# Pairing a minibinder with a strand of a bacterial cytoplasmic protein

A tyrosine sat midway along the strand that this target, a bacterial cytoplasmic protein, offered to a 94-residue minibinder, amid acidic and aliphatic neighbors. All structures and binding outcomes described here were computed, and none was measured.

Target sequence: MVIGACKIVLRIPDSQSLKSKRYIVRKIKDRVRHRFNVSISEVDDQDLWQVTSIGFATVSNDRKIVQSTLDQVVNMVEDMGVGELLDYTIEIL

Starting binder: GPPKFYRRIEISDLSGIEDGVERQRGRVFRIPADSPEEFLEELREQIREWLETIEDLELAAENYSVKEVGDEVDEELLEKVREIFLEVAEELLR

Modelled complex:
């Protein structure tokens, strides 16, 4: 059993309120969950208007599948263009 | 005005394996600049700040990747970025 987790930090320069940031975060979560079998949530920076930390995790029997899923989610979030990826951290157990 | 030289560089520390847990950590450097020289000078300082946060810099200097984000890839630029990364890592390890 292989478990992978990823945290990304995004800057959302056009967000002018917590409401607008939370809306963008919801869009990200909905888009990712629609395409990938991952658990996903905002895991830090909930009180910041223009920064969000989003965590997601997946499980498989194959490390390459776990790595690929995490990479594809990061790529999808970047391709959405709603924020600027600042940092990421991946852990594979 | 808009920057004359804008590139997006991702640098990843791939060195983290501890008790069967593999850890990867990356940062995307987005630097508006007016020339390649200005871009690389600013990049060097931002790499230094990031590497100061790395737990095991010796392992990171042996297990890292550099890539360009986006559609355009300039391999000569990436080679210069790799050089800067290793130079800064060496300076911090002294």
């Amino acid at each position: 059993m292989v478990i992978g987790a990823c945290k990304i930090v995004l800057r959302i320069p056009d967000s002018q309120s917590l409401k607008s940031k939370r809306y963008i975060v919801r869009k990200i979560k909905d888009r990712v969950r629609h395409r990938f079998n991952v658990s996903i949530s905002e895991v830090d920076d909930q009180d910041l208007w223009q920064v969000t930390s989003i965590g997601f995790a997946t499980v498989s029997n194959d490390r390459k599948i776990v790595q690929s899923t995490l990479d594809q989610v990061v790529n999808m979030v970047e391709d959405m263009g709603v924020g600027e990826l600042l940092d990421y951290t991946i852990e594979i157990l | 005005g808009p920057p004359k030289f804008y590139r997006r560089i991702e640098i990843s520390d791939l060195s983290g394996i501890e008790d069967g847990v593999e850890r990867q950590r990356g940062r995307v450097f987005r630097i508006p600049a007016d020339s390649p020289e200005e871009f690389l000078e600013e990049l060097r300082e931002q790499i230094r700040e990031w590497l100061e946060t790395i737990e095991d810099l010796e392992l990171a200097a042996e297990n890292y990747s550099v890539k360009e984000v986006g559609d355009e890839v300039d391999e000569e630029l990436l080679e210069k970025v790799r050089e800067i990364f290793l130079e800064v890592a060496e300076e911090l390890l002294r």

The binder's second strand paired with the target's, joining the backbones of E22, Q24, G26 and V28 to target I92, I90, Y88 and L86, respectively. Each trial swapped binder residues in the baseline, the best design up to that point.

## Trial 1: Q24→L and R27→K

Binder Q24 hydrogen-bonded to target Q67 and lay against I90, while binder R27 formed a salt bridge with target D87. Predicted affinity was much lower after the swaps. No reliable pose emerged, perhaps because leucine cannot replace the amide's hydrogen bond, although lysine may have contributed.

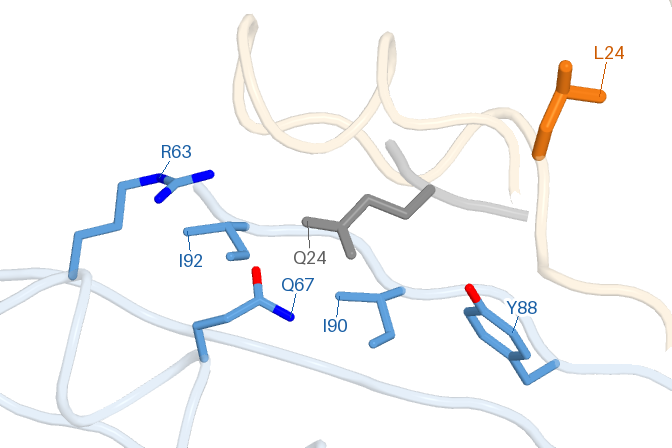
Q24→L overlaid on the earlier pose, with the old side chain gray, the new one orange, and target residues including Q67 and I90 blue. Here and below, any dashes link polar atoms that lie close in one sampled model; the text follows the consensus of the predictions, so the two can differ.

## Trial 2: E10→F and E22→D

On the binder's first strand, E10 rested against target Y88; binder E22 paired with target R63. The calculation strongly disfavored these swaps and left the binder's placement uncertain. Aspartate kept the charge but may have lacked the reach.

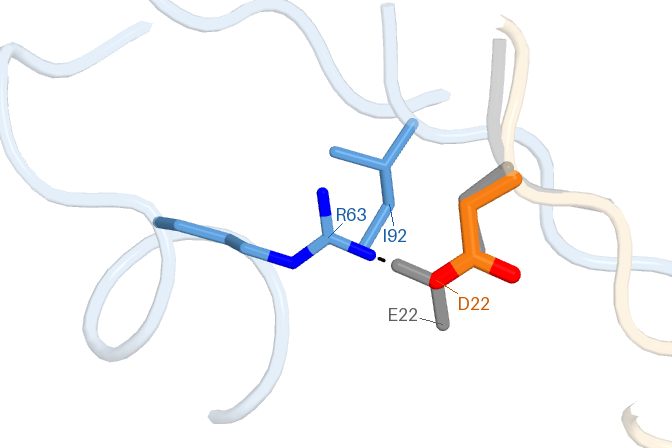
E22→D beside target R63 and I92.

## Trial 3: Q24→F, G26→V and R27→N

These mid-strand residues had engaged target Q67 and I90, Y88, and D87, respectively. Replacing them was predicted to destabilize the complex. With no dependable pose, crowding and lost polar bonds were only possible explanations.

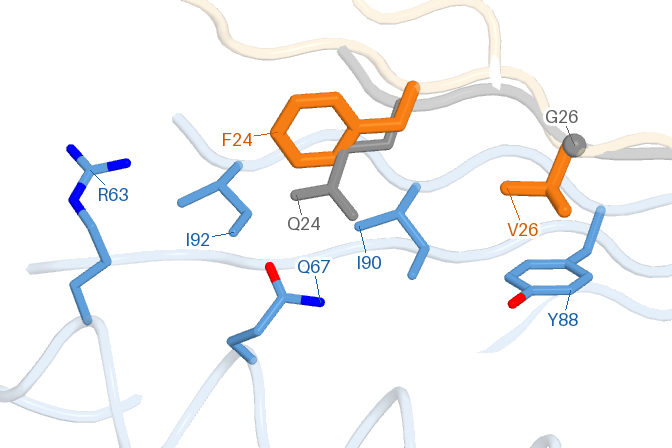
Q24→F and G26→V near target Q67, Y88 and I90.

## Trial 4: V21→L, V28→S and R30→I

Binder V21 touched target L93, binder V28 touched target L85, and the binder's loop residue R30 met target E84 and the L85 backbone. The variant underperformed badly in silico. It could not be placed reliably, possibly because nonpolar packing and a hydrogen-bond donor disappeared together.

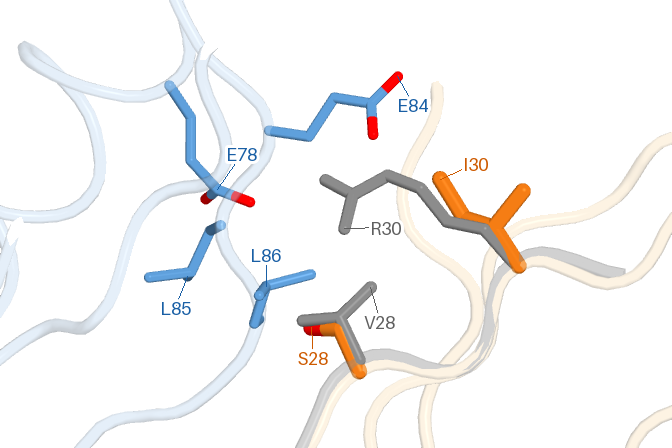
R30→I and V28→S overlaid on the earlier pose, near target E84, L85 and L86.

## Trial 5: S12→M and G26→L

Both original residues hydrogen-bonded to target Y88, the glycine through its backbone. The swaps were predicted to be very harmful. The pose was uncertain, but two larger side chains may have crowded the tyrosine.

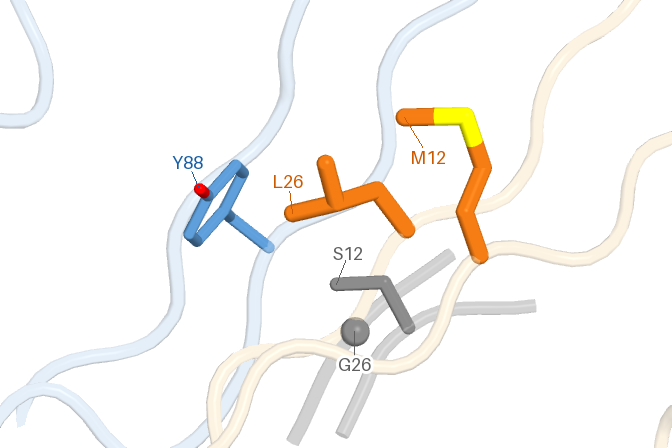
G26→L and S12→M around target Y88.

## Trial 6: G20→A, E22→L and R27→K

The binder's loop residue G20 grazed target I92 and L93, while its E22 and R27 bridged to target R63 and D87. Predicted affinity fell sharply, and no convincing pose remained. Losing the acid opposite R63 was one plausible cause.

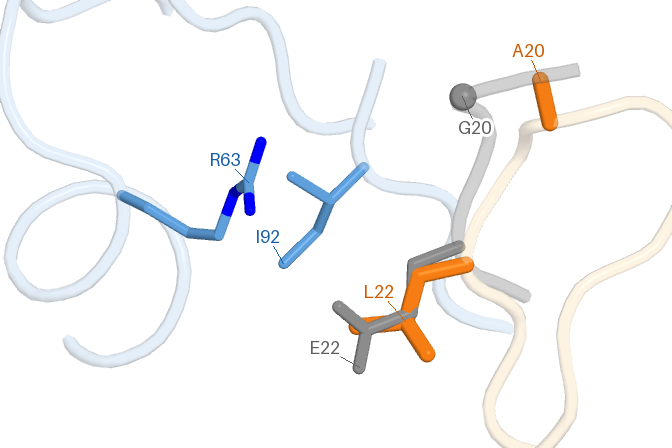
E22→L and G20→A near target R63 and I92.

## Trial 7: E10→R and R25→K

Binder E10 lay on target Y88, and binder R25 only brushed target Y88 and T89. Predicted affinity was essentially unchanged, so the baseline stayed. The new arginine formed a salt bridge with target D71, touched V74 and hydrogen-bonded to N75 and Y88. Binder V28 lost its hold on target L85 and L86, which may have offset those gains.

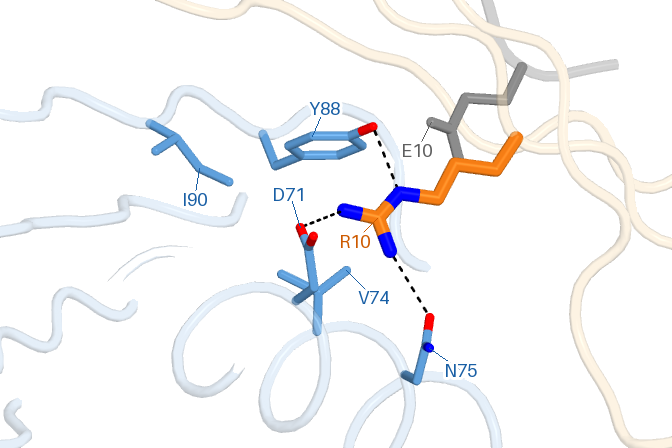
E10→R among target D71, V74, N75 and Y88.

## Trial 8: Q24→F, R30→E and V69→Y

Binder Q24 and R30 bonded to target Q67 and the L85 backbone; V69, on the binder's third strand, skimmed target E78. This combination was heavily disfavored by the calculation. No trustworthy pose resulted, though the added glutamate might have been repelled by target E78 and E84.

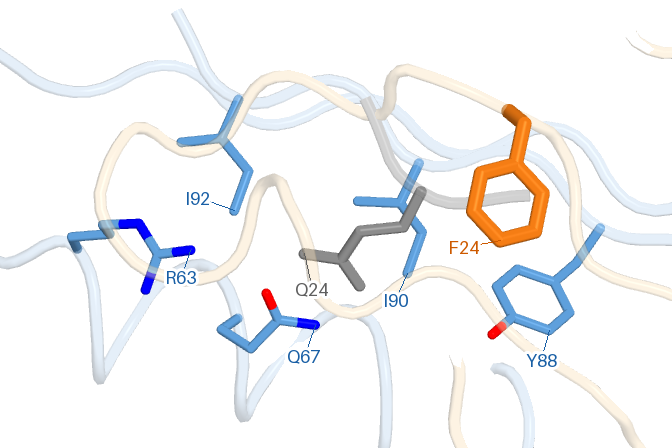
Q24→F overlaid on the earlier pose, near target Q67 and I90.

## Trial 9: G20→V and E22→Q

Binder G20 scarcely reached target I92 and L93, whereas binder E22 held a salt bridge to target R63. The swaps were predicted to destabilize the complex severely, leaving its geometry unresolved. Every replacement of E22 had now accompanied a large loss, suggesting that both charge and length mattered, though none was tested alone.

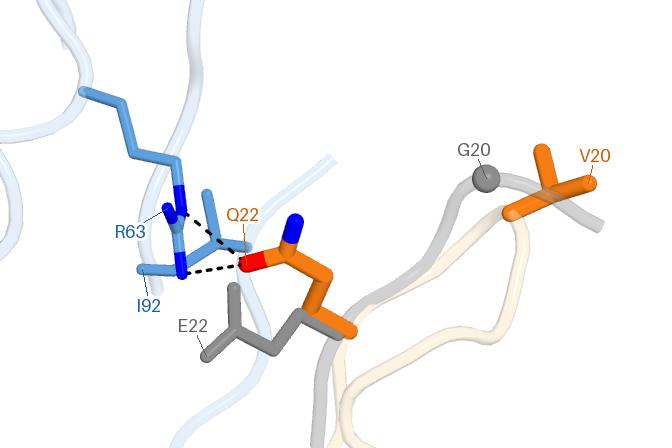
E22→Q and G20→V beside target R63 and I92.

## Trial 10: E10→R

The binder glutamate against target Y88 was now replaced by itself. The swap was predicted to be harmless but no better, and was not kept. Arginine again reached target D71, V74, N75 and Y88, while binder V28 again lost its backbone bond to target L86. Extra side-chain contacts apparently came at the expense of strand pairing.

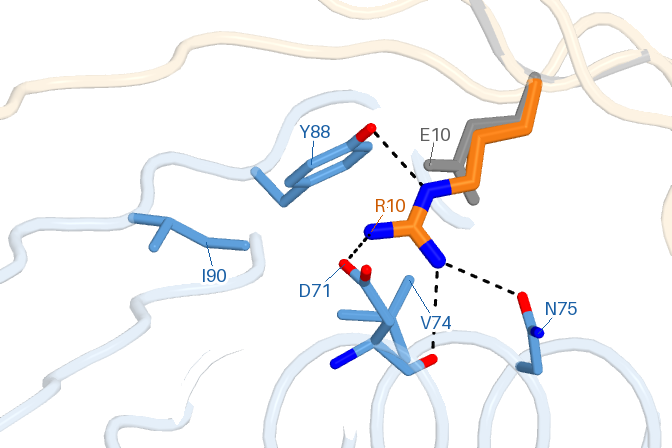
E10→R near target D71, N75 and Y88, with the old binder overlaid on the new pose.

## Trial 11: E10→Q and D13→A

On the binder's first strand, E10 leaned on target Y88 and D13 had no lasting partner. Predicted affinity was much higher, and both swaps entered the baseline. Glutamine hydrogen-bonded to Y88, and binder R8 and R25 gained salt bridges to target E78 and D87, although binder S12 and V28 lost contacts with target Y88 and L85. Shedding two negative charges probably suited this acidic surface, but neither swap could be credited alone.

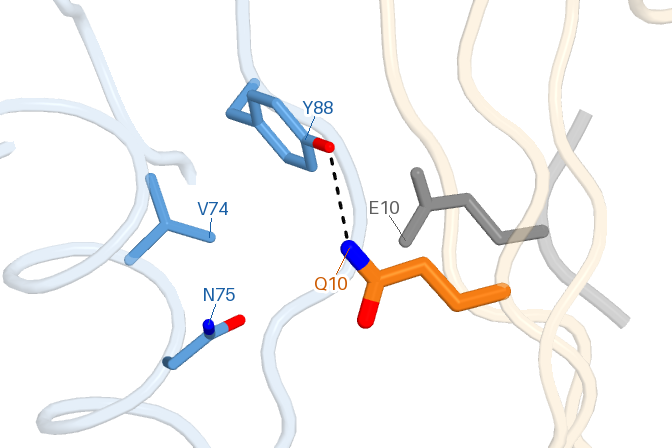
E10→Q beside target V74, N75 and Y88.

## Trial 12: R25→M

Binder R25 now paired with target D87 and rested on T89. The calculation was indifferent to the swap, and arginine stayed. Methionine only grazed target Y88 and T89, so the salt bridge seemed dispensable in this baseline.

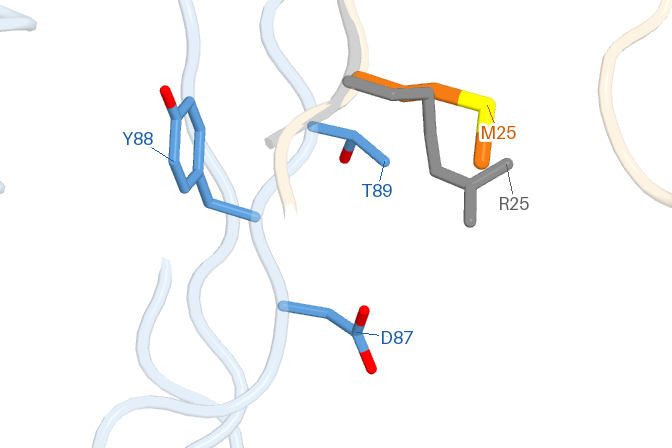
R25→M opposite target D87, Y88 and T89.

## Trial 13: R30→Y

From its loop, binder R30 bridged to target E78, touched E84 and bonded to the L85 backbone. Tyrosine was predicted to stabilize the complex and was carried forward. It hydrogen-bonded to target E78 and the L85 backbone while packing against E78, E84 and L85; binder V28 also gained packing and a backbone bond with that leucine. The ring likely added a broad contact surface without sacrificing polar bonding.

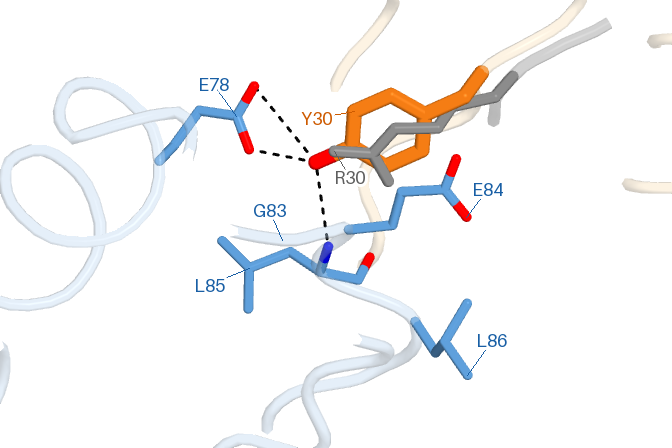
R30→Y among target E78, E84 and L85.

## Trial 14: Y30→F

This swap removed just the hydroxyl from the binder tyrosine that engaged target E78, E84 and L85. Predicted affinity was far lower. Phenylalanine made no persistent contact, implying that hydrogen bonding had held the ring in place.

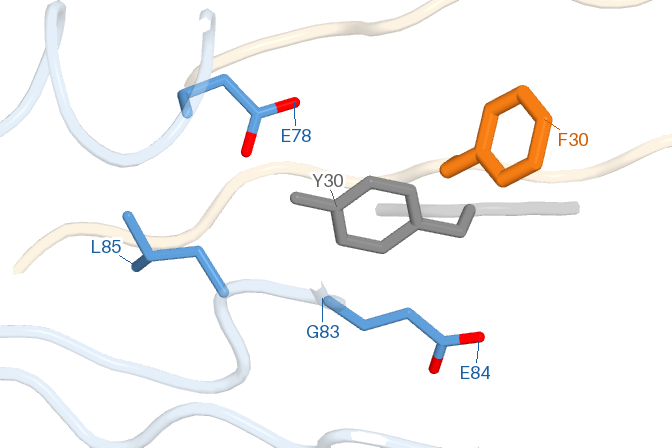
Y30→F near target E78, E84 and L85.

## Trial 15: R23→V, V69→L and L93→K

Binder R23 lay against target E91 and binder V69 against target E78; the binder's own L93, in its third helix, had no steady partner. The variant outperformed the baseline in silico and replaced it. Valine and leucine kept the same partners, and lysine found none. Binder V21 gained contact with target E91, while binder E22 lost its backbone bond to target I92. These contacts did not clearly explain the gain.

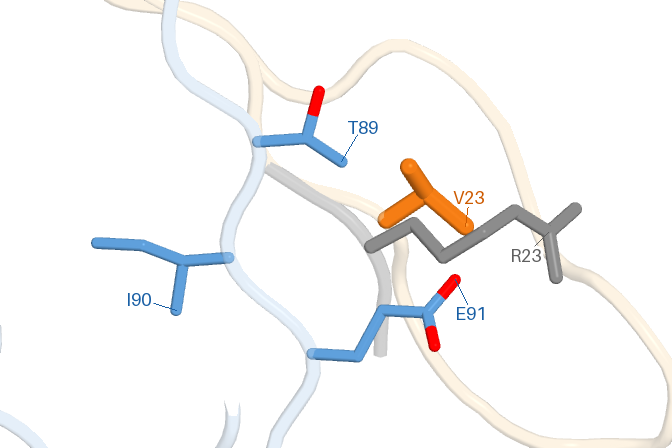
R23→V beside target T89, I90 and E91.

## Trial 16: R8→L, R25→H and Y30→F

Binder R8 and Y30 both bonded to target E78, and binder R25 to target D87. Together the swaps were predicted to be highly damaging, and no credible pose was found. Given trial 14, the missing hydroxyl may have been enough.

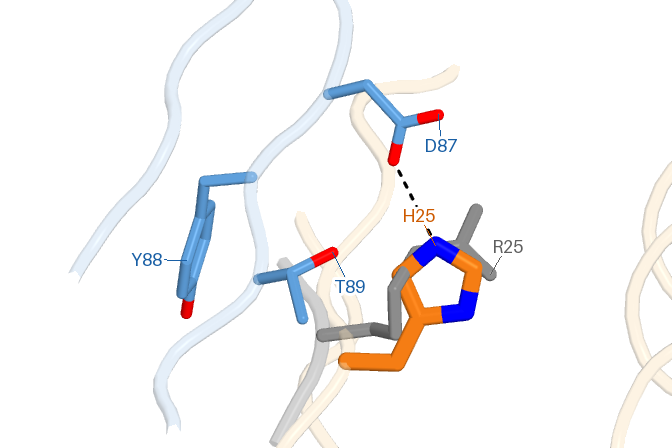
R25→H near target D87, Y88 and T89.

## Trial 17: R25→M

In the updated baseline, binder R25 still met target D87 and T89. This time methionine was strongly disfavored by the calculation. It again just brushed target Y88 and T89, but binder V28 switched its backbone bond from target L85 to L86, and binder V23 left target E91. The intervening swaps may have produced a strand arrangement more dependent on the arginine.

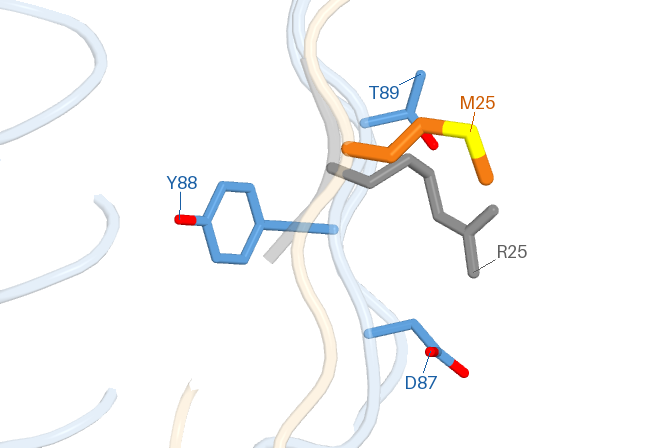
R25→M alongside target D87, Y88 and T89.

## Trial 18: Q10→F and Q24→V

These binder glutamines hydrogen-bonded to target Y88 and Q67, respectively. Predicted affinity dropped steeply without them. The pose was unreliable, plausibly because neither nonpolar side chain could supply those bonds.

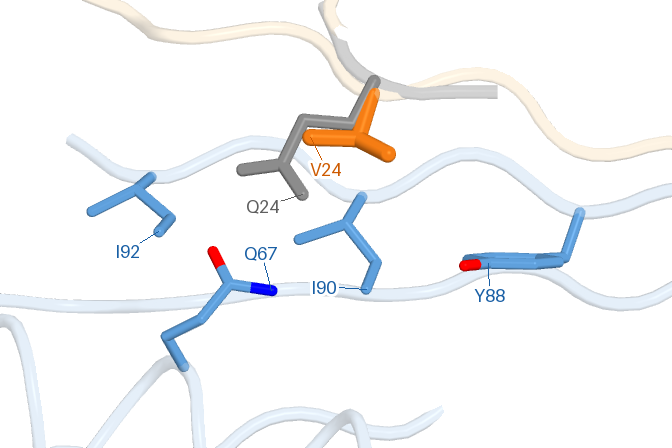
Q24→V near target Q67, Y88 and I90.

## Trial 19: Q24→Y and V28→L

Binder Q24 engaged target Q67 and I90, and binder V28 held target L85. The variant underperformed by a wide margin in silico. Tyrosine bonded to target R63 instead of Q67 and touched I90 and I92; leucine reached target E78, L85 and Y88, its backbone bond moving to L86. Binder W50 also lost a hydrogen bond to target D87. Broader packing seemingly could not repay the disturbed polar bonds.

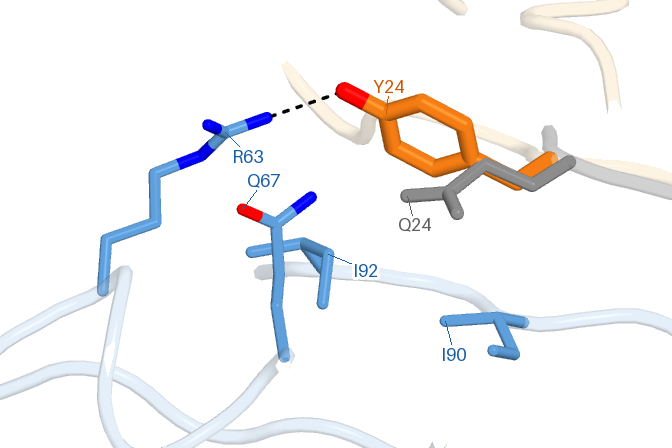
Q24→Y among target R63, Q67, I90 and I92.

## The design with E10→Q, D13→A, R23→V, R30→Y, V69→L and L93→K

The best design came from trial 15, with a confidently modelled interface and much higher predicted affinity than the start.

Final binder: GPPKFYRRIQISALSGIEDGVEVQRGRVFYIPADSPEEFLEELREQIREWLETIEDLELAAENYSVKELGDEVDEELLEKVREIFLEVAEELKR

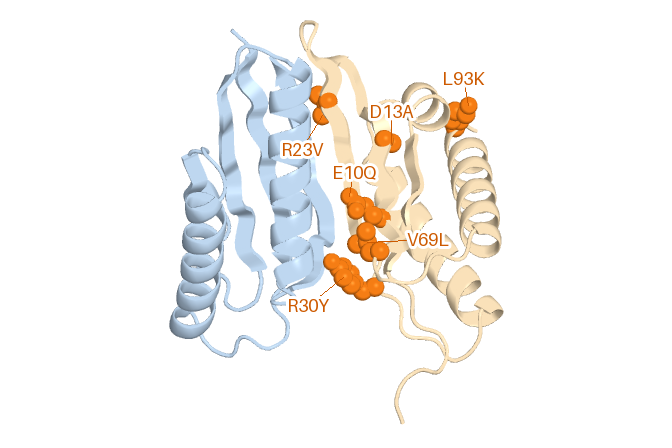
The final complex, with the target pale blue, the binder pale orange and the changed side chains as orange spheres.

## What this target wanted

The predictions favored a binder strand paired through positions 24, 26 and 28 with target I90, Y88 and L85. Glutamine at 24 also reached target Q67, glycine at 26 probably left room for Y88, and valine at 28 covered L85. These preferences, like that for glutamate at 22, rested on combined swaps.

The clearest evidence concerned binder position 30, where the calculation preferred tyrosine, able both to pack and to hydrogen-bond near target E78. The favored design also placed a neutral amide at 10 beside target Y88, arginines at 8 and 25 opposite target E78 and D87, and aliphatic side chains at 21, 23 and 69.

The predictions argued against nonpolar or aromatic residues at binder position 24, bulk at 26, phenylalanine at 30 and, more tentatively, surplus acid facing the site. Added contacts did not guarantee higher predicted affinity, and a swap computed to be harmless in one baseline was costly in another.